User: The target is the bacterial putative septation protein SpoVG.

Target sequence: MEITDVKVRKIMSEGRLRAVVSVTIDDMLAVHDIKVVQGDERLFVAMPSRKDENGVFRDIVHPISASARKLFEENVIEAYERQLAILEAEEANENVEEAEEA

Starting minibinder: SFIEDFIKRLAKEADQYPNMSDDEFDKYFFKKLERALKRLKEEAENSGMSAEEYEQELSKLRTAFFNFYVEIQEELRERRRRREERRRNQ

Co-folded model of the target and the binder:
């Protein structure tokens, strides 16, 4: 199994939800609605889920081994941090441009 | 199950405190998550749960919790907006 693409669909500016991400596996299967979440000490990944008849959300897809989980989380979080750094650089550049024009 | 019972208890607690601010809600419920994670680890060790089973249960717990968190936080925010609108229109 190879993660062949990670797309950061949306990055949130505030709160515990940091990003919504899509992953492509083996160029064959896309998984949407993966969430990057800020826990108290670390980021973690919440998998796509559906609310069951008892009102409890349950994963509809998840890694089934510790190694697959580690691979999945590392790829998703790395893509998020990369995209966040790009957006922060763009915002800093815009602020400099505004100050120069004033 | 452990996760199902945990989420049901959290839902009851959220119903009891409908006026929590965002900050109070965040601190309260993430503290509950930390306690649940500790309990899951202890139960896994006591029951001889495999590393694979433990990792799967961790993922399920975190996902169920966070989706609950988002859902209830939005409900509380919506209730605050409706209260402010009623106050303004009176």
């Amino acid at each position: 199994m190879e993660i062949t693409d990670v797309k950061v669909r949306k990055i949130m500016s505030e709160g515990r939800l940091r990003a919504v991400v899509s992953v492509t596996i083996d160029d064959m299967l896309a998984v949407h609605d993966i969430k990057v979440v800020q826990g108290d000490e670390r980021l973690f990944v919440a998998m796509p889920s559906r609310k069951d008849e008892n009102g409890v959300f349950r994963d509809i897809v998840h890694p089934i081994s510790a190694s697959a989980r580690k691979l999945f989380e590392e790829n998703v979080i790395e893509a998020y941090e990369r995209q966040l750094a790009i957006l922060e650089a763009e915002e800093a550049n815009e602020n400099v441009e505004e100050a120069e024009e004033a | 199950s452990f996760i199902e019972d945990f989420i049901k208890r959290l839902a009851k607690e959220a119903d009891q405190y409908p006026n929590m601010s965002d900050d109070e809600f965040d601190k309260y419920f993430f503290k509950k998550l930390e306690r649940a994670l500790k309990r899951l680890k202890e139960e896994a060790e006591n029951s001889g749960m495999s590393a694979e089973e433990y990792e799967q249960e961790l993922s399920k717990l975190r996902t169920a919790f966070f989706n609950f968190y988002v859902e209830i936080q939005e409900e509380l925010r919506e209730r605050r907006r409706r209260r402010e609108e009623r106050r303004r229109n009176q």

Model: All structures and binding effects here come from a model's predictions, and none is an experimental measurement.

User: What do the binder substitutions I to L at position 3 and N to H at position 67 do?

Model: They are predicted to be beneficial, giving the best design so far. In helix 1, L3 rests against target V56, where isoleucine made no steady contact. In helix 3, H67 trades asparagine's hydrogen bonds to target K35 and S49 for one to the M47 backbone, while its ring lies against S49 and F57. Either substitution could explain the gain.

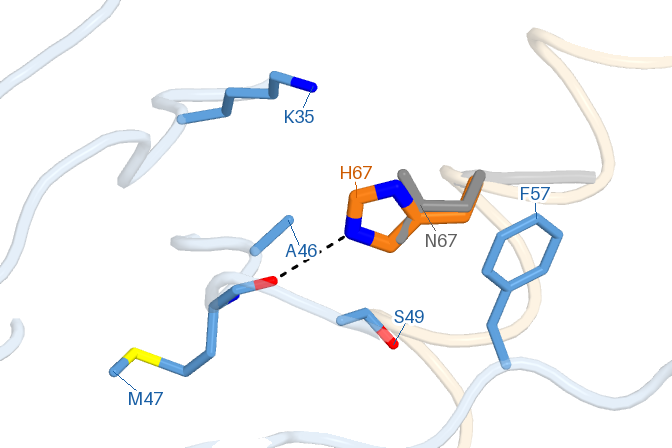
N to H at position 67 near target M47, S49 and F57, with the old side chain gray, the new orange and the target blue. Throughout, dashed lines are the polar contacts of just the one model drawn; the text counts only contacts that most of the models share.

User: How about E to A at position 4 with F to D at position 30?

Model: The pair is predicted to destabilize the complex severely, leaving no reliable pose. It removes E4's salt bridge to target R58 and the F30 ring, in helix 2, that lay against target R16 and G39.

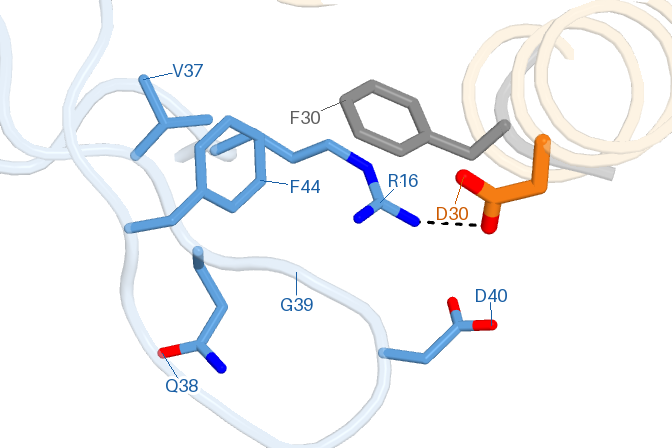
F to D at position 30 near target R16 and G39.

User: And R to M at position 62 with F to Y at position 66?

Model: This is far inferior by the score, and the model cannot place the binder confidently. In helix 3, R62 lay against target F44, and F66 against target L17 and V37. A hydroxyl may suit that greasy patch poorly, though neither substitution is isolated.

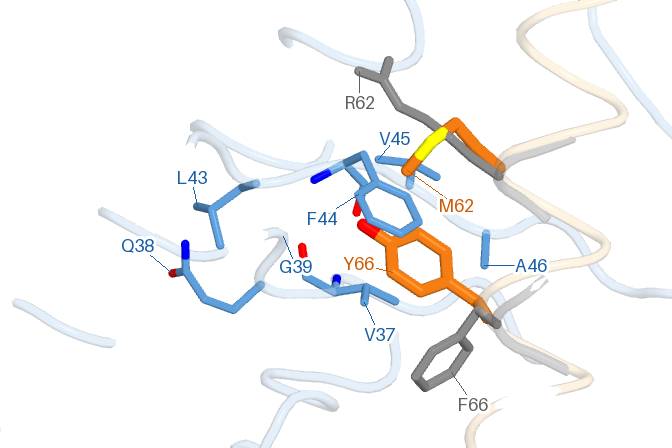
The substitutions at 62 and 66, laid onto the earlier pose, near target V37 and F44.

User: What about T to S at position 63 and A to S at position 64?

Model: These are predicted to stabilize the complex and are carried forward. T63 packed against target A46, M47 and D59; S63 keeps A46 and hydrogen-bonds to D59 and the M47 backbone. S64 replaces alanine's packing on target F57 with a bond to its backbone. Small hydroxyl side chains seem to fit these close polar partners.

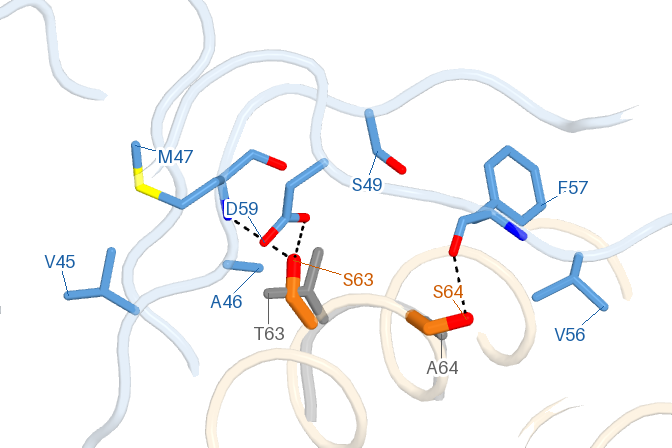
Serine substitutions at 63 and 64 near target M47, F57 and D59.

User: What follows from F to N at position 30 and H to M at position 67?

Model: Predicted binding diminishes sharply, and no dependable pose emerges. Asparagine lacks F30's broad face for target R16, and methionine cannot replace H67's hydrogen bond to target M47.

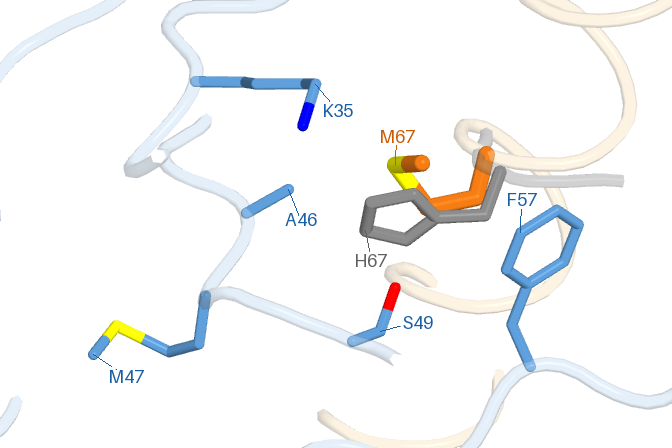
H to M at position 67 near target M47 and F57.

User: And P to A at position 18 with E to G at position 34?

Model: They are predicted to be strongly deleterious. Binder loop position 18 has no steady target contact either way, and G34 removes a likely repulsion with target D40, so the contacts do not explain this. Losing a rigid proline and putting flexible glycine in helix 2 might loosen the binder's fold.

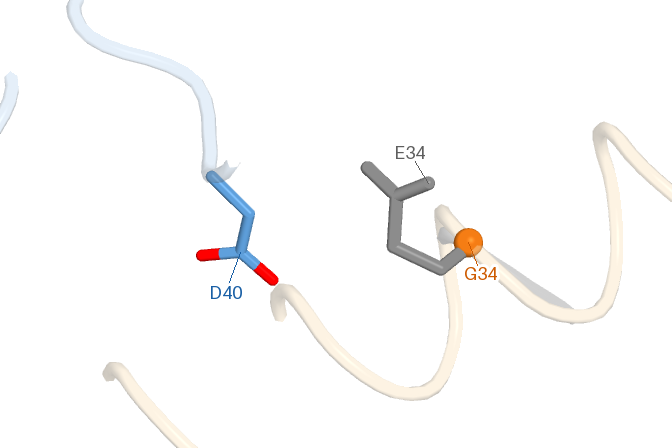
E to G at position 34 near target D40.

User: How does F to Y at position 30 fare with S to Y at position 59?

Model: It is inferior by the score. Y30 keeps target R16 but loses G39. Where S59 only grazed target R69, Y59 packs against it and hydrogen-bonds to target D59 and the M47 backbone. However, binder S63 loses its own M47 bond, so the bulky ring may displace a useful contact.

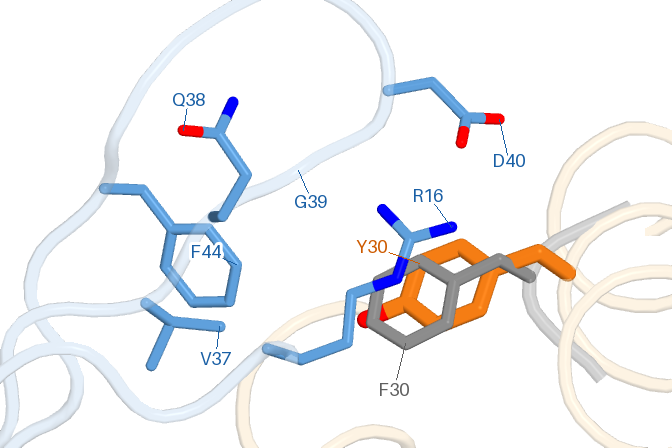
F to Y at position 30 near target R16 and G39.

User: Consider E to L at position 4 and S to A at position 64.

Model: That step is predicted to diminish binding. L4 only brushes target N54 and V56 and cannot form the R58 salt bridge. A64 returns to packing on target F57 without the backbone bond. Both polar losses may contribute.

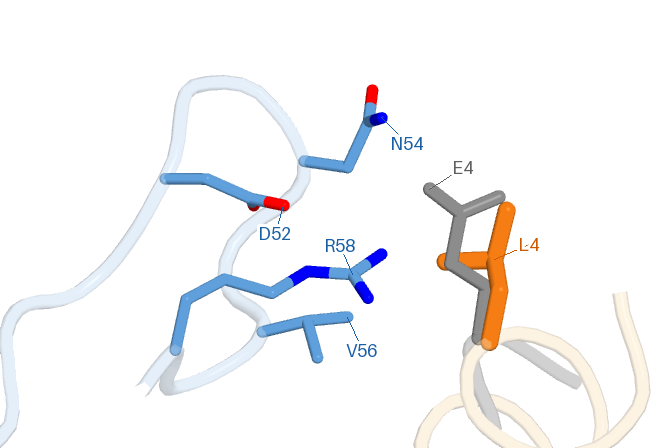
E to L at position 4 near target V56 and R58.

User: What about K to Q at position 32 and L to I at position 37?

Model: They are predicted to boost binding and join the best design so far. Neither helix 2 position steadily touches the target, before or after, and binder E52 even loses target S65 and a backbone bond to A66. The contacts leave the gain unexplained.

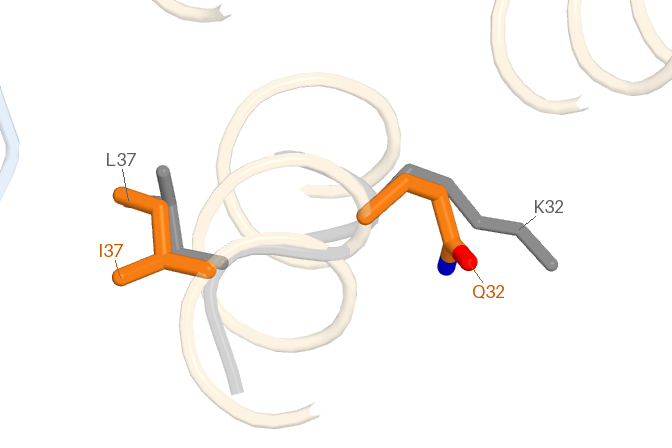
The substitutions at 32 and 37, with no target residue close enough to draw.

User: And I to Y at position 7 with E to D at position 52?

Model: The pair is predicted to be deleterious. Binder Y7 and D52 still touch target V56 and A66, respectively, but binder E4 loses its R58 salt bridge and settles against target N54. The larger ring may shift helix 1.

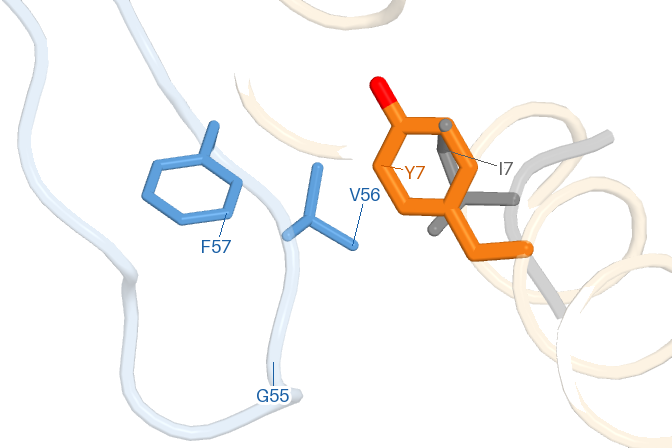
I to Y at position 7 near target V56.

User: What if E to D at position 52 comes with S to G at position 59?

Model: That is predicted to be neutral, so the best design so far stands. Binder D52 keeps target A66, and G59, like serine, hardly reaches target R69. This points toward Y7 as the previous step's problem.

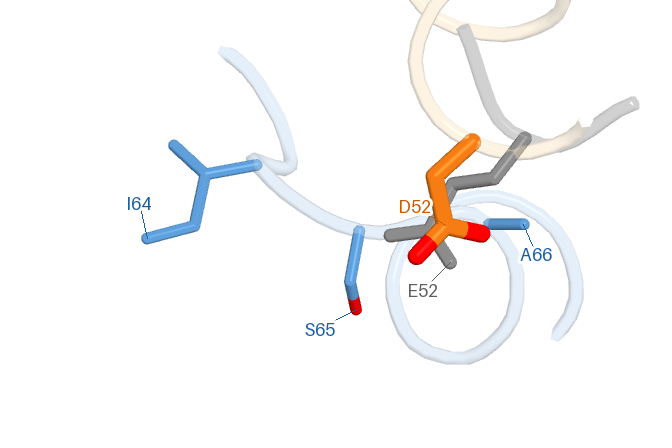
E to D at position 52 near target A66.

User: How about Q to V at position 56 and R to M at position 62?

Model: They are predicted to destabilize the complex greatly. Binder V56 packs on target I64, whereas glutamine lay against R69. M62 keeps target F44 and removes a positive charge near target R42, yet both variants carrying it fare badly, so that apparent repulsion may cost little.

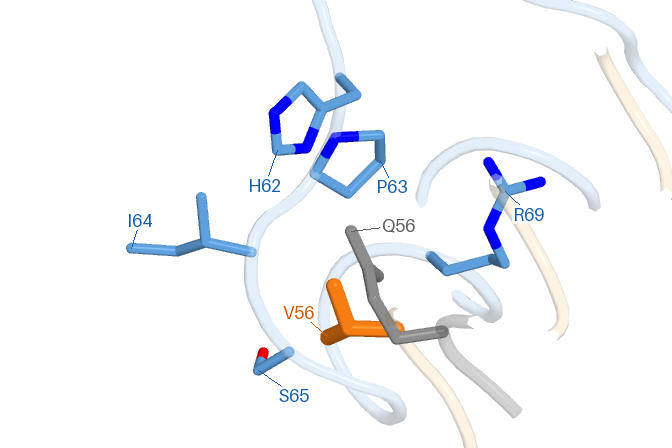
Q to V at position 56 near target I64 and R69.

User: And I to Y at position 7 with E to R at position 78?

Model: By the score, this is inferior. Binder position 78 makes no steady target contact as either residue. Y7 keeps target V56, but E4's bridge to target R58 disappears again, strengthening the suspicion that tyrosine is too bulky here.

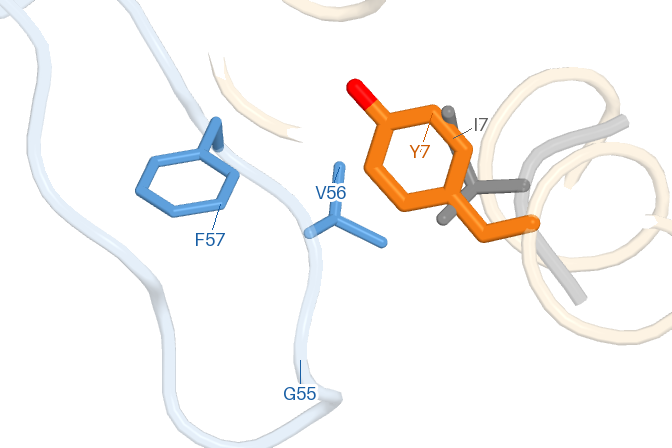
I to Y at position 7 beside target G55, V56 and F57.

User: What do F to P at position 66 and E to D at position 71 do?

Model: They are predicted to be highly deleterious, with no trustworthy pose. F66 covered target L17, V37, F44 and A46; proline removes that ring and may kink helix 3. Aspartate may also be too short for E71's salt bridge to target K51.

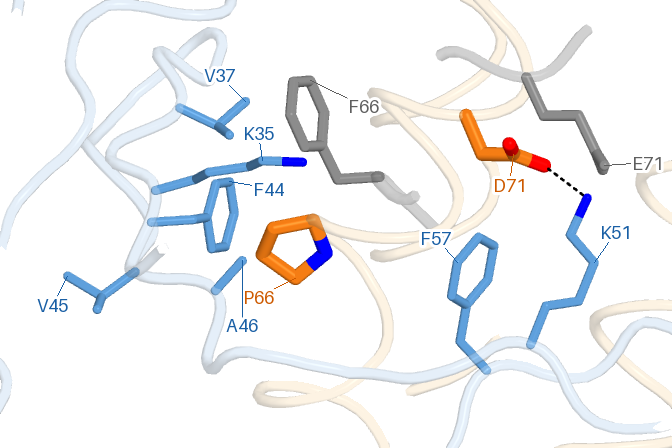
The substitutions at 66 and 71 near target V37, F44 and K51.

User: What about L to I at position 3 and F to I at position 30?

Model: Predicted binding drops steeply. I3 loses leucine's contact with target V56. F30 spans target R16, G39 and F44, but I30 reaches only R16, suggesting that shape matters as well as hydrophobicity.

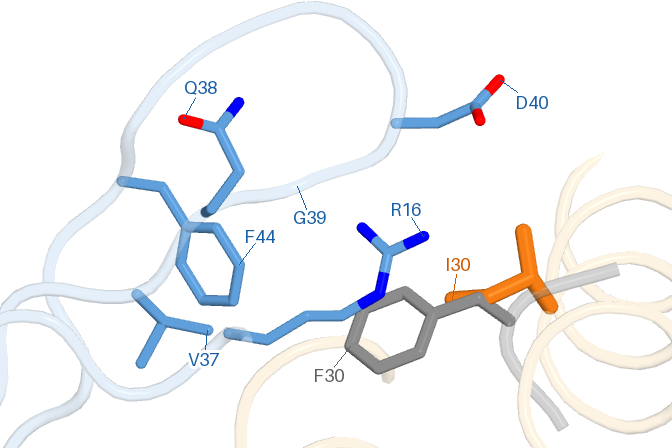
F to I at position 30 near target R16, G39 and F44.

User: And F to K at position 30 with S to V at position 64?

Model: This is far inferior by the score. K30 abandons the ring's partners for target D40, while V64 touches target V56 and cannot make serine's bond to the F57 backbone. Every replacement of F30 has fared worse, though always alongside another substitution.

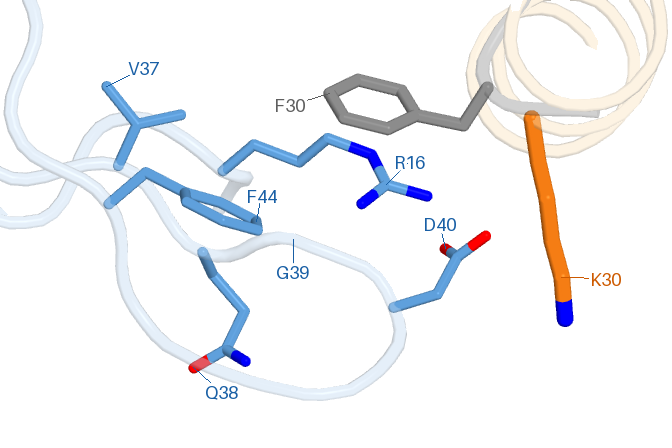
F to K at position 30 near target R16 and D40.

User: How does E to D at position 52 fare with R to K at position 62?

Model: It is predicted to be neutral and is not kept. Binder D52 retains target A66, adding a bond to its backbone and a salt bridge to target R69, without net gain. K62 still lies against target F44, so a long, basic side chain seems adequate there.

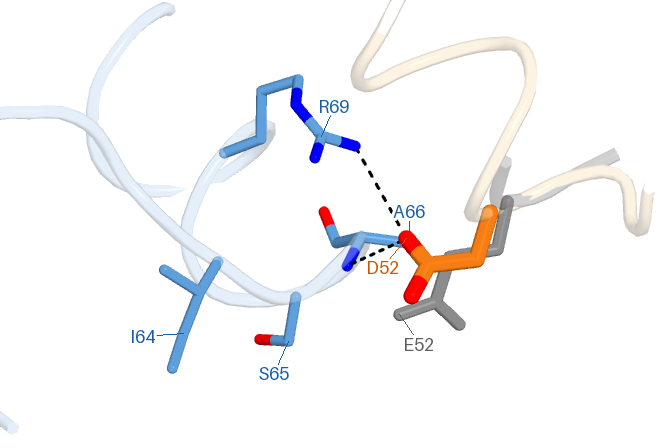
E to D at position 52 near target A66 and R69.

User: Which design is best overall, and what does this target want?

Model: The design from step 9 is far superior to the start by the score, with a confidently predicted interface. It carries L3, Q32, I37, S63, S64 and H67.

Final sequence: SFLEDFIKRLAKEADQYPNMSDDEFDKYFFKQLERAIKRLKEEAENSGMSAEEYEQELSKLRSSFFHFYVEIQEELRERRRRREERRRNQ

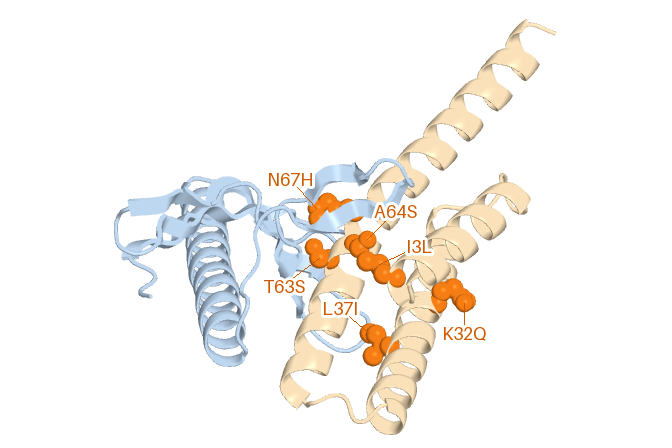
The final complex, with the target pale blue, the binder pale orange and side chains that differ from the start as orange spheres.

The predictions favor two phenylalanines on the binder: F30 against target R16, G39 and F44, and F66 over target L17, V37, F44 and A46. They favor small hydroxyls at 63 and 64 and histidine at 67, hydrogen-bonding to the target's M47 and F57 backbones. Aliphatic L3 and I7 suit target V56, while glutamates at 4 and 71 pair with target R58 and K51. Binder position 52 accepts either acid, and 62 arginine or lysine.

Since substitutions came in pairs, individual blame is uncertain, but the predictions argue against replacing either phenylalanine, removing E4's charge, or introducing tyrosine at 7 or 59, methionine at 62, or helix breakers at 34 and 66.